User: Which surface of the target does this binder cover? The target is a SLAP domain-containing protein from Terrilactibacillus, and the binder is a 92-residue minibinder.

Target: MYLFLIIEGCDDLQQLFFESSWDKTICVKDRQMIHDTYMKTKNDDNTIHFVPLWQALNHNESLLVTVLVHNFSEKRLTFDHKVIKYFEDRKQMAEYVFHLPTLVVEAKTSMPWTFIFPKESVDENAKLENGYLGF

Starting binder: SREEARRLFREFKRFMRELREILREQPQVVHAMSAERHKDFIQQTKDNADLLIAILREQGDDAEIQRMVRETREDFEKAKKLAEEINAMPEQ

Predicted complex (target, then binder):
């Protein structure tokens, strides 16, 4: 553990955190993919943004957009009535207001999360490929 | 060893209890799974239960082992049933 901190450098205080429901439900393949993405993208300027991981549909045909949420800032990030938009090729294909009390992203913390857009909120012309999120 | 098998049994039982509690308190975690991910989640949980059962049966076939095997199977079936029930409900 201490050796990893030295290798990663003392100047990089960012950490990858899995919320408990993620810890209990995520398969090994997806955990590895998320960790690899975190390692590639964990160094950025003091900002908050989403790194796309994958998209899918659930049994209700709602759009699932799984991202790594980076909080590079010094402030806790919460999602209380937050508008989040889904884009493909710079075109907004969905927008939804999220209230996610279990998603609390501490300062200097990255967390994976899946945002669920109801089927009716998604533009019917969406390809559901190479999508990304923004505020 | 038998002591190690009992330890794995207790850890699995705790994990399954915590999983069911999460599924009840946060049913959206199931709705956040694609159809494929839901299937894989159930299969992985089943595989872990089956592996534990195999480990337990290697230690014997007495009443204690039979009880632990039965409880392991029951814990998996409870979680599977709960996840399937949630998956059939309207999402929030």
């Amino acid at each position: 553990m201490y050796l990893f901190l030295i290798i990663e450098g003392c100047d990089d205080l960012q950490q990858l955190f899995f919320e408990s429901s993620w810890d209990k439900t995520i398969c090994v393949k997806d955990r590895q993919m998320i960790h690899d993405t975190y390692m590639k993208t964990k160094n950025d300027d003091n900002t908050i943004h989403f790194v796309p991981l994958w998209q899918a549909l659930n049994h209700n045909e709602s759009l699932l957009v799984t991202v790594l949420v980076h909080n590079f800032s010094e402030k806790r990030l919460t999602f209380d009535h937050k508008v989040i938009k889904y884009f493909e090729d710079r075109k907004q294909m969905a927008e939804y207001v999220f209230h996610l009390p279990t998603l609390v992203v501490e300062a200097k913390t990255s967390m994976p999360w899946t945002f669920i857009f109801p089927k009716e909120s998604v533009d019917e012309n969406a390809k559901l490929e190479n999508g990304y999120l923004g505020f | 060893s038998r002591e190690e098998a009992r330890r794995l049994f207790r850890e699995f039982k705790r994990f399954m209890r915590e999983l069911r509690e999460i599924l009840r308190e946060q049913p959206q975690v199931v709705h956040a799974m694609s159809a494929e991910r839901h299937k894989d989640f159930i299969q992985q949980t089943k595989d872990n239960a089956d592996l534990l059962i195999a480990i337990l049966r290697e230690q014997g076939d007495d009443a204690e082992i039979q009880r632990m095997v039965r409880e392991t199977r029951e814990d998996f079936e409870k979680a599977k049933k709960l996840a399937e029930e949630i998956n059939a409900m309207p999402e929030q």

Expert: It covers a mostly helical stretch of the target from S20 to C27, plus a strand-and-loop patch that includes N58, H59, N60, S62 and T114. All structures and outcomes here are computed predictions, not laboratory measurements. Each variant is compared with the template, the best design so far.

User: Is binding enhanced by E to Q at position 18 of the binder?

Expert: No, predicted binding is diminished. In the first helix, E18 lies against target K24 and forms a salt bridge with it. Glutamine keeps the contact and makes a hydrogen bond, but it is neutral, which suggests that the negative charge matters here.

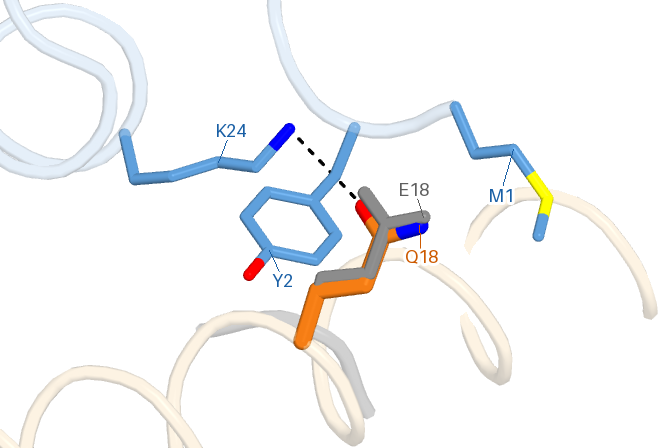
E to Q at position 18 near target K24, with the old side chain gray, the new one orange and target residues blue. Here and below, any dashes link polar atoms that lie close in one sampled model; some don't hold up in repeat predictions, and the text doesn't count them.

User: Up, down or flat: binding after E to N at position 91?

Expert: Down, in the prediction. E91, in the binder's tail, hydrogen bonds to target N58, N60 and S62. Asparagine is shorter and uncharged, so it may serve these polar partners less well, though its placement is uncertain.

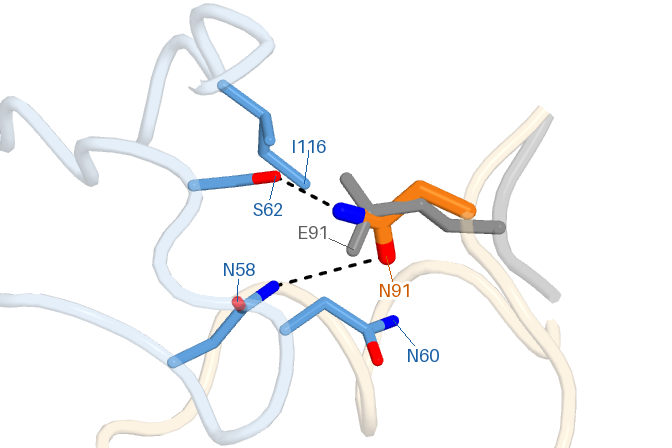
E to N at position 91, with target N58, N60 and S62.

User: Does F to P at position 41, with E to D at position 91, make a stronger binder?

Expert: No, it is predicted to be far weaker. In the template, F41 rests on target T25 and E91 reaches the loop around target N60. Neither replacement is reliably placed. Proline may disrupt the third helix and aspartate may fall short of the loop, but their effects cannot be separated.

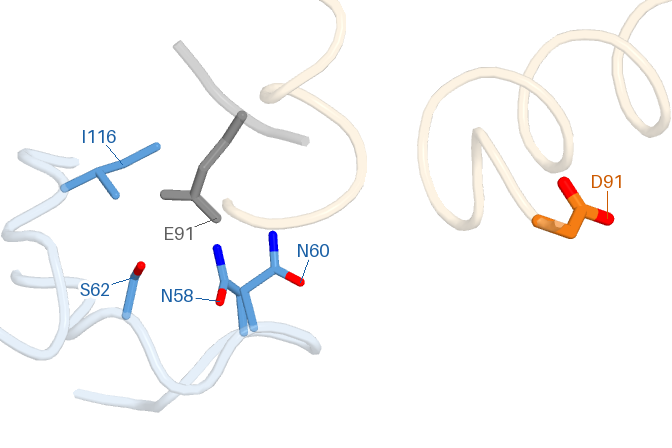
E to D at position 91, overlaid on the template's pose, with target N58, N60 and S62.

User: H to S at position 31: good idea or bad idea for binding?

Expert: Bad idea; modelled binding drops sharply. H31, in the second helix, has a backbone hydrogen bond with target N58, while serine's position is unresolved. A backbone bond does not readily explain such a large side-chain effect.

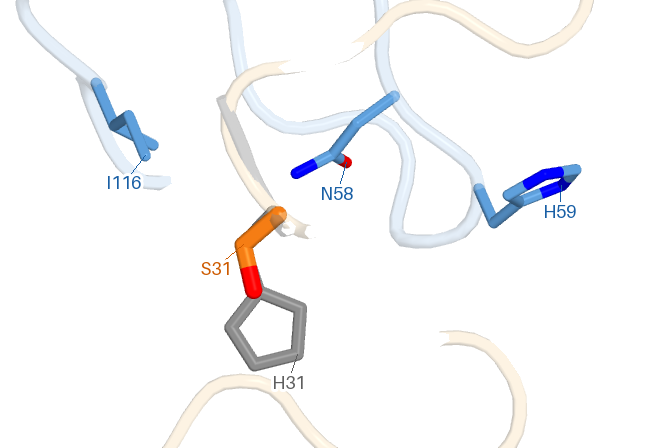
H to S at position 31, beside target N58 and H59.

User: Does M to E at position 33 enhance binding?

Expert: No, it greatly diminishes predicted binding. M33 sits in a binder loop and nestles against target T25. Glutamate cannot be located with confidence, but trading a flexible, nonpolar side chain for a charge is probably costly where the interface excludes water.

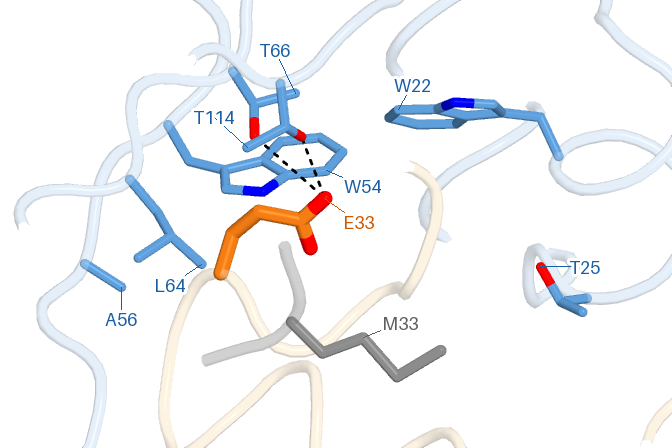
M to E at position 33, among target W22, T25, W54 and L64.

User: Is binding up, down or flat after V to Y at position 29?

Expert: Far down, as computed. V29, in the second helix, sits against target S21, and tyrosine has no dependable placement. Its ring may be too large for the space that valine occupies.

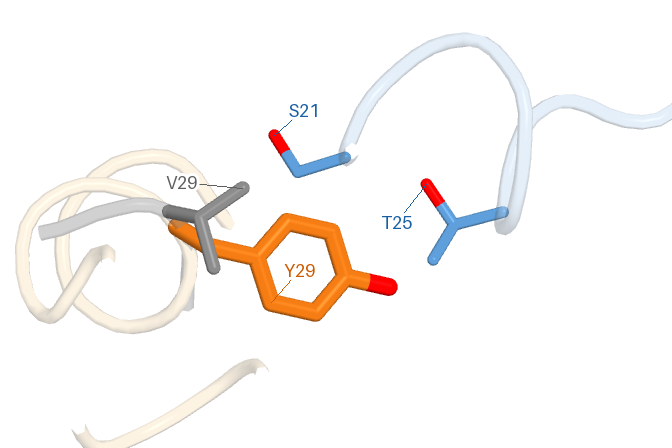
V to Y at position 29, with target S21 and T25.

User: Is a variant with A to N at position 32 and E to Q at position 91 stronger than the template?

Expert: No, it is expected to bind much more weakly. Binder A32 fits against target T114, and binder E91 bonds to target N58, N60 and S62. The new contacts are uncertain. Crowding at 32, loss of charge at 91, or both could be responsible.

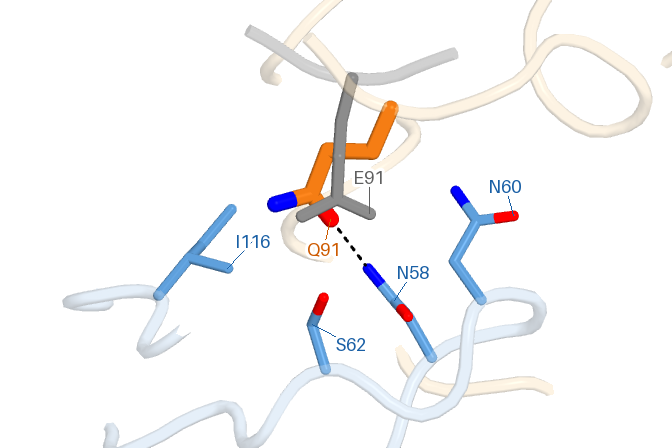
E to Q at position 91, near target N58, N60 and S62.

User: V to A at position 29 plus R to M at position 37: good idea or bad?

Expert: Bad idea; predicted binding drops. Alanine only grazes target S21, where valine sits snugly. In the third helix, R37 leans on target W22, whereas methionine just brushes target W54. Both sites seem to lose packing, so neither takes the blame alone.

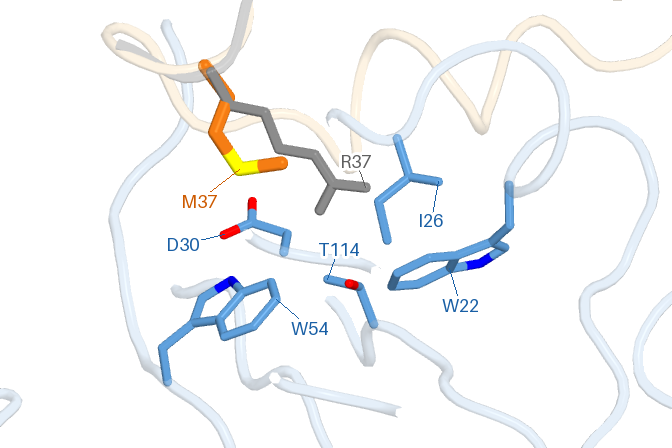
R to M at position 37, with target W22, D30 and W54.

User: Is binding enhanced by H to Q at position 31 together with N to Q at position 87?

Expert: Yes, enhanced in the prediction, and this variant becomes the template. Q31 keeps the backbone hydrogen bond with target N58. In the fourth helix, N87 touches and hydrogen bonds to target H59, while Q87 engages it through a backbone hydrogen bond. Elsewhere, binder R37 gains a salt bridge with target D30 and packing against target W54. That may account for the improvement, but neither substitution is tested alone.

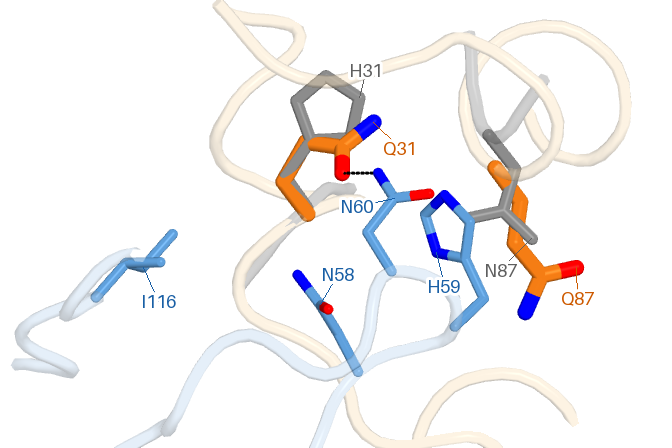
H to Q at position 31 and N to Q at position 87, with target N58, H59 and N60.

User: Up, down or flat after Q to T at position 87?

Expert: Modelled binding is steeply down. The backbone hydrogen bond with target H59 gives way to a faint touch, and binder Q44 loses its hydrogen bonds to the backbone of target I26 and V28. Threonine is short and branches close to the backbone, which suits helices poorly, so it may shift how the binder sits.

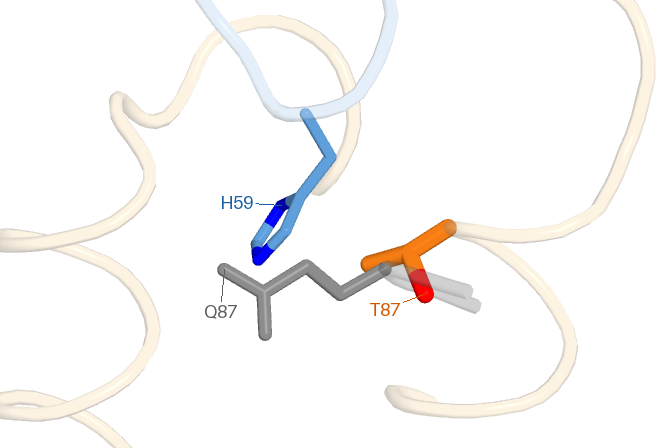
Q to T at position 87, beside target H59.

User: Does P to S at position 90 give a stronger binder than the template?

Expert: No, predicted binding is about equivalent, so proline stays. P90, in the tail, hardly meets target N60. Serine adds a backbone hydrogen bond there, but binder E91 loses its bonds to target N58 and S62 and its packing against N60. The gain and the losses may cancel.

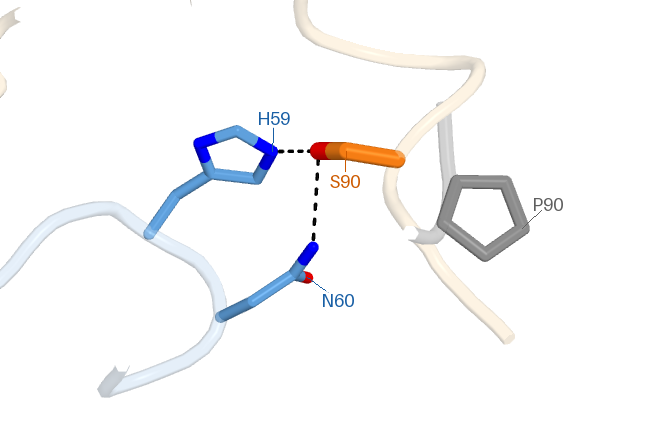
P to S at position 90, with target H59 and N60.

User: Is Q to A at position 87 a good or bad idea?

Expert: Bad idea; computed affinity falls. Alanine scarcely reaches target H59, and the backbone hydrogen bond is gone. The penalty is milder than with threonine, perhaps because alanine is more comfortable in a helix.

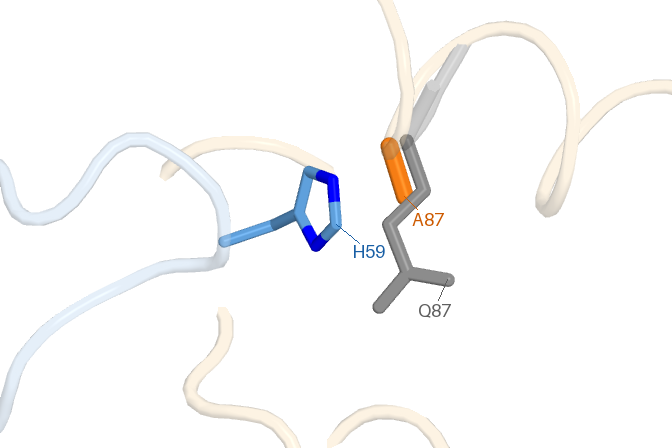
Q to A at position 87, next to target H59.

User: Is binding enhanced by I to V at position 22?

Expert: Yes, predicted binding is enhanced, and V22 joins the template. From the first helix, isoleucine contacts target S20, S21 and K24, while the smaller valine keeps only S21. However, binder Q26 gains a hydrogen bond to target E19. Trimming the side chain may let the neighboring binder loop settle against the target.

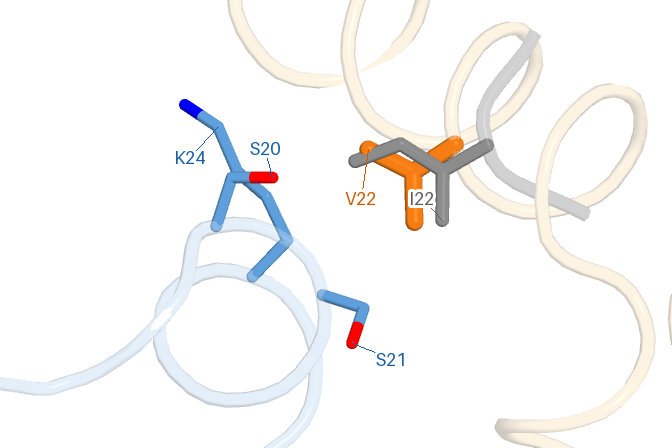
I to V at position 22, with target S20, S21 and K24.

User: Up, down or flat with S to K at position 34 and R to M at position 37?

Expert: Far down, by prediction. Binder loop residue S34 skims target A56, L57 and L64, while R37 pairs with target D30 and lies against target W54. Neither new side chain has a clear position. Methionine cannot form the salt bridge, and lysine puts bulk and charge near a nonpolar patch, so either could contribute.

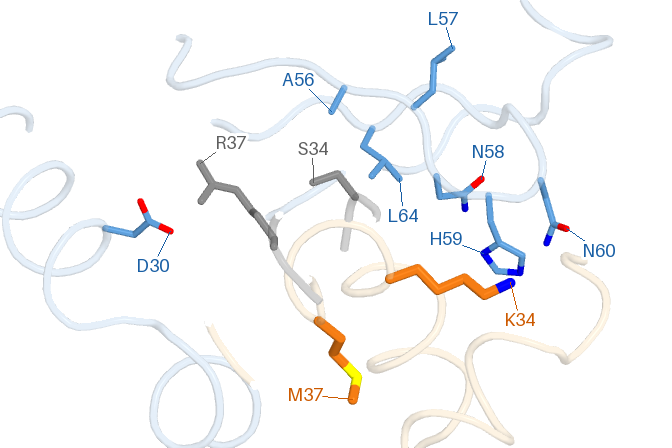
S to K at position 34 and R to M at position 37, overlaid on the template's pose, with target D30, A56, L57 and L64.

User: Is the variant with L to V at position 19 a stronger binder?

Expert: No, it is modelled as much weaker. L19, in the first helix, presses against target K24, which valine hardly reaches. Lysine has a long hydrocarbon stem beneath its charge, and leucine seems to have the length to cover it.

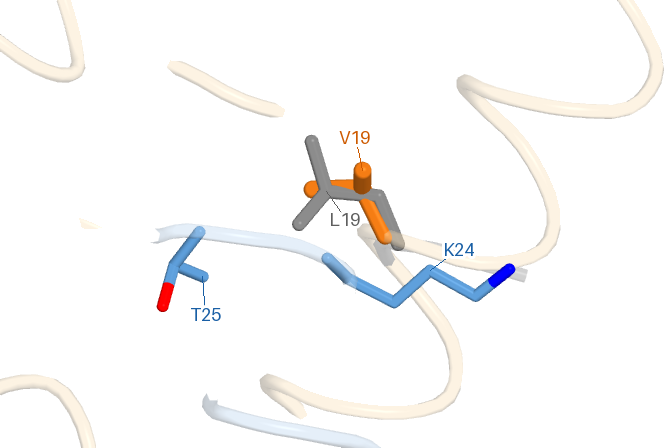
L to V at position 19, near target K24 and T25.

User: F to Q at position 15 with A to Y at position 32: good idea or bad?

Expert: Bad idea; expected binding falls a long way. Binder F15 lies along target K24, and binder A32 tucks against target T114 and I116. Where the replacements sit is unclear. Glutamine gives up an aromatic surface and tyrosine may overfill a tight spot, but the pair does not reveal which matters more.

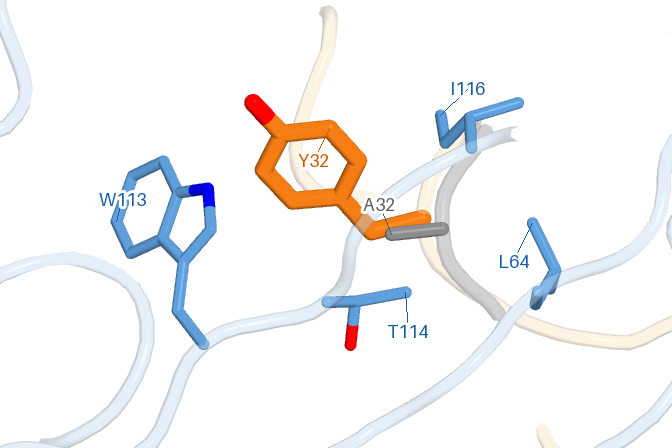
A to Y at position 32, with target L64, T114 and I116.

User: Do Q to H at position 31 and A to D at position 35 enhance binding?

Expert: Yes, computed binding is enhanced, and both substitutions enter the template. The restored H31 keeps the backbone hydrogen bond with target N58. In the third helix, A35 lightly touches target L57, and aspartate brushes both L57 and H59. Elsewhere, binder V22 gains packing against target K24, and binder E91 a hydrogen bond to target N60. The local contacts explain little, so the benefit may come from a small overall adjustment, with neither substitution singled out.

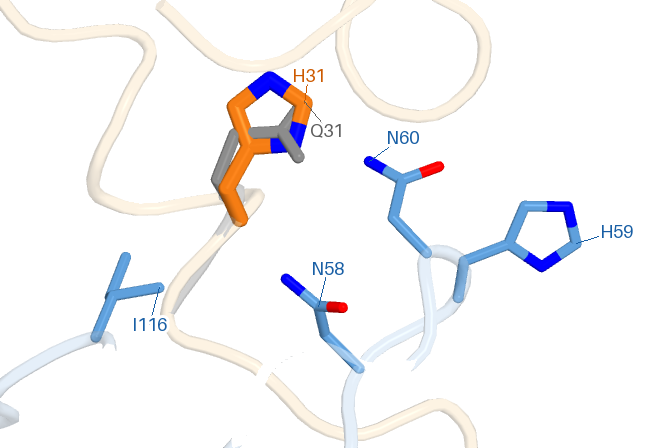
Q to H at position 31, with target N58, H59 and N60.

User: Up, down or flat: binding after R to W at position 37?

Expert: Sharply down, in the prediction. Tryptophan contacts target W22, T25 and I26 and hydrogen bonds to the T25 backbone, but gives up arginine's salt bridge with target D30 and contact with W54. Binder V29 also loses target T25, and binder Q44 loses target C27 and its bond to the V28 backbone. The bulky ring appears to make room for itself at its neighbors' expense.

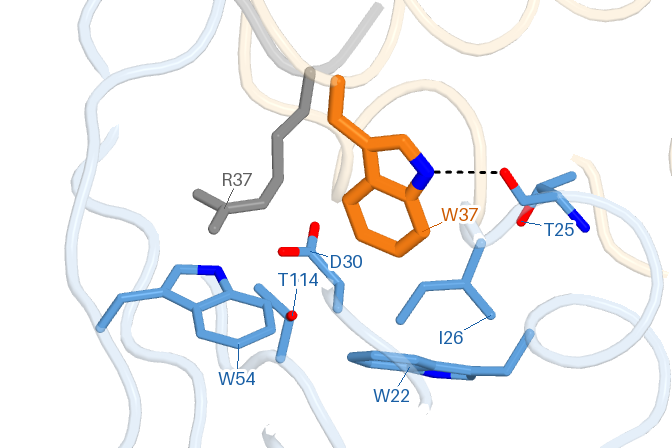
R to W at position 37, among target W22, T25, I26, D30 and W54.

User: Does L to F at position 19 plus E to N at position 91 make a stronger binder?

Expert: No, it is predicted to be far weaker. The template has L19 against target K24 and E91 bonded to target N58, N60 and S62, and neither replacement can be placed reliably. Asparagine at 91 is unfavorable alone in the starting design. Phenylalanine may add crowding, though its share is unknown.

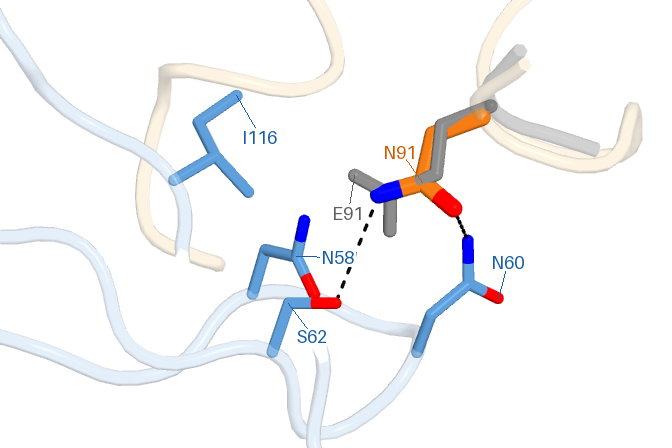
E to N at position 91, beside target N58, N60 and S62.

User: Which design comes out best overall?

Expert: The current template does, and it is predicted to bind far better than the start, with a confidently modelled interface. It carries I to V at position 22, A to D at position 35 and N to Q at position 87, while position 31 is back to histidine.

Final binder: SREEARRLFREFKRFMRELREVLREQPQVVHAMSDERHKDFIQQTKDNADLLIAILREQGDDAEIQRMVRETREDFEKAKKLAEEIQAMPEQ

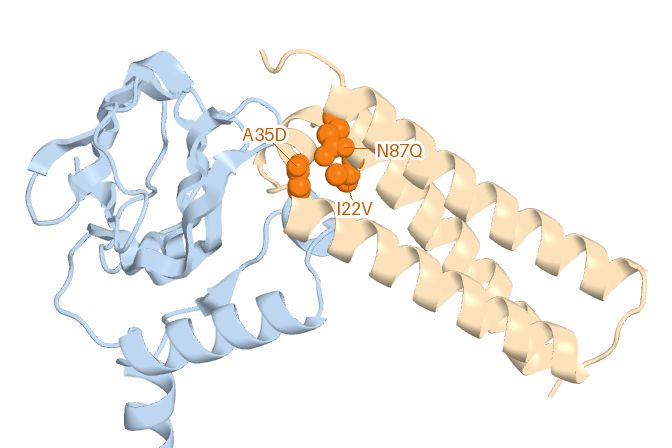
The whole final complex, with the target pale blue, the binder pale orange and side chains that differ from the start as orange spheres.

User: What does this target want from a binder?

Expert: Around target K24, the predictions favor nonpolar packing from binder F15, L19 and V22, with a negative charge at 18. Along target S21 and T25, they favor a compact V29 and nonpolar M33 and F41. Arginine at binder position 37 serves both target D30 and W54. Binder glutamines add hydrogen bonds, Q26 to target E19 and S20, and Q44 to the backbone of target I26 and V28.

On the other patch, the favored binder has a small A32 against target T114, histidine or glutamine at 31 by target N58, glutamine at 87 by target H59, and glutamate at 91 reaching target N58, N60 and S62.

The predictions disfavor removing the binder's charge at 18, adding one at 33, shortening 19 or 87, using asparagine at 91, and placing large aromatics at 29 or 37. Glutamine at 15, larger residues at 32, lysine at 34 and proline at 41 also look risky, though each appears only alongside another substitution.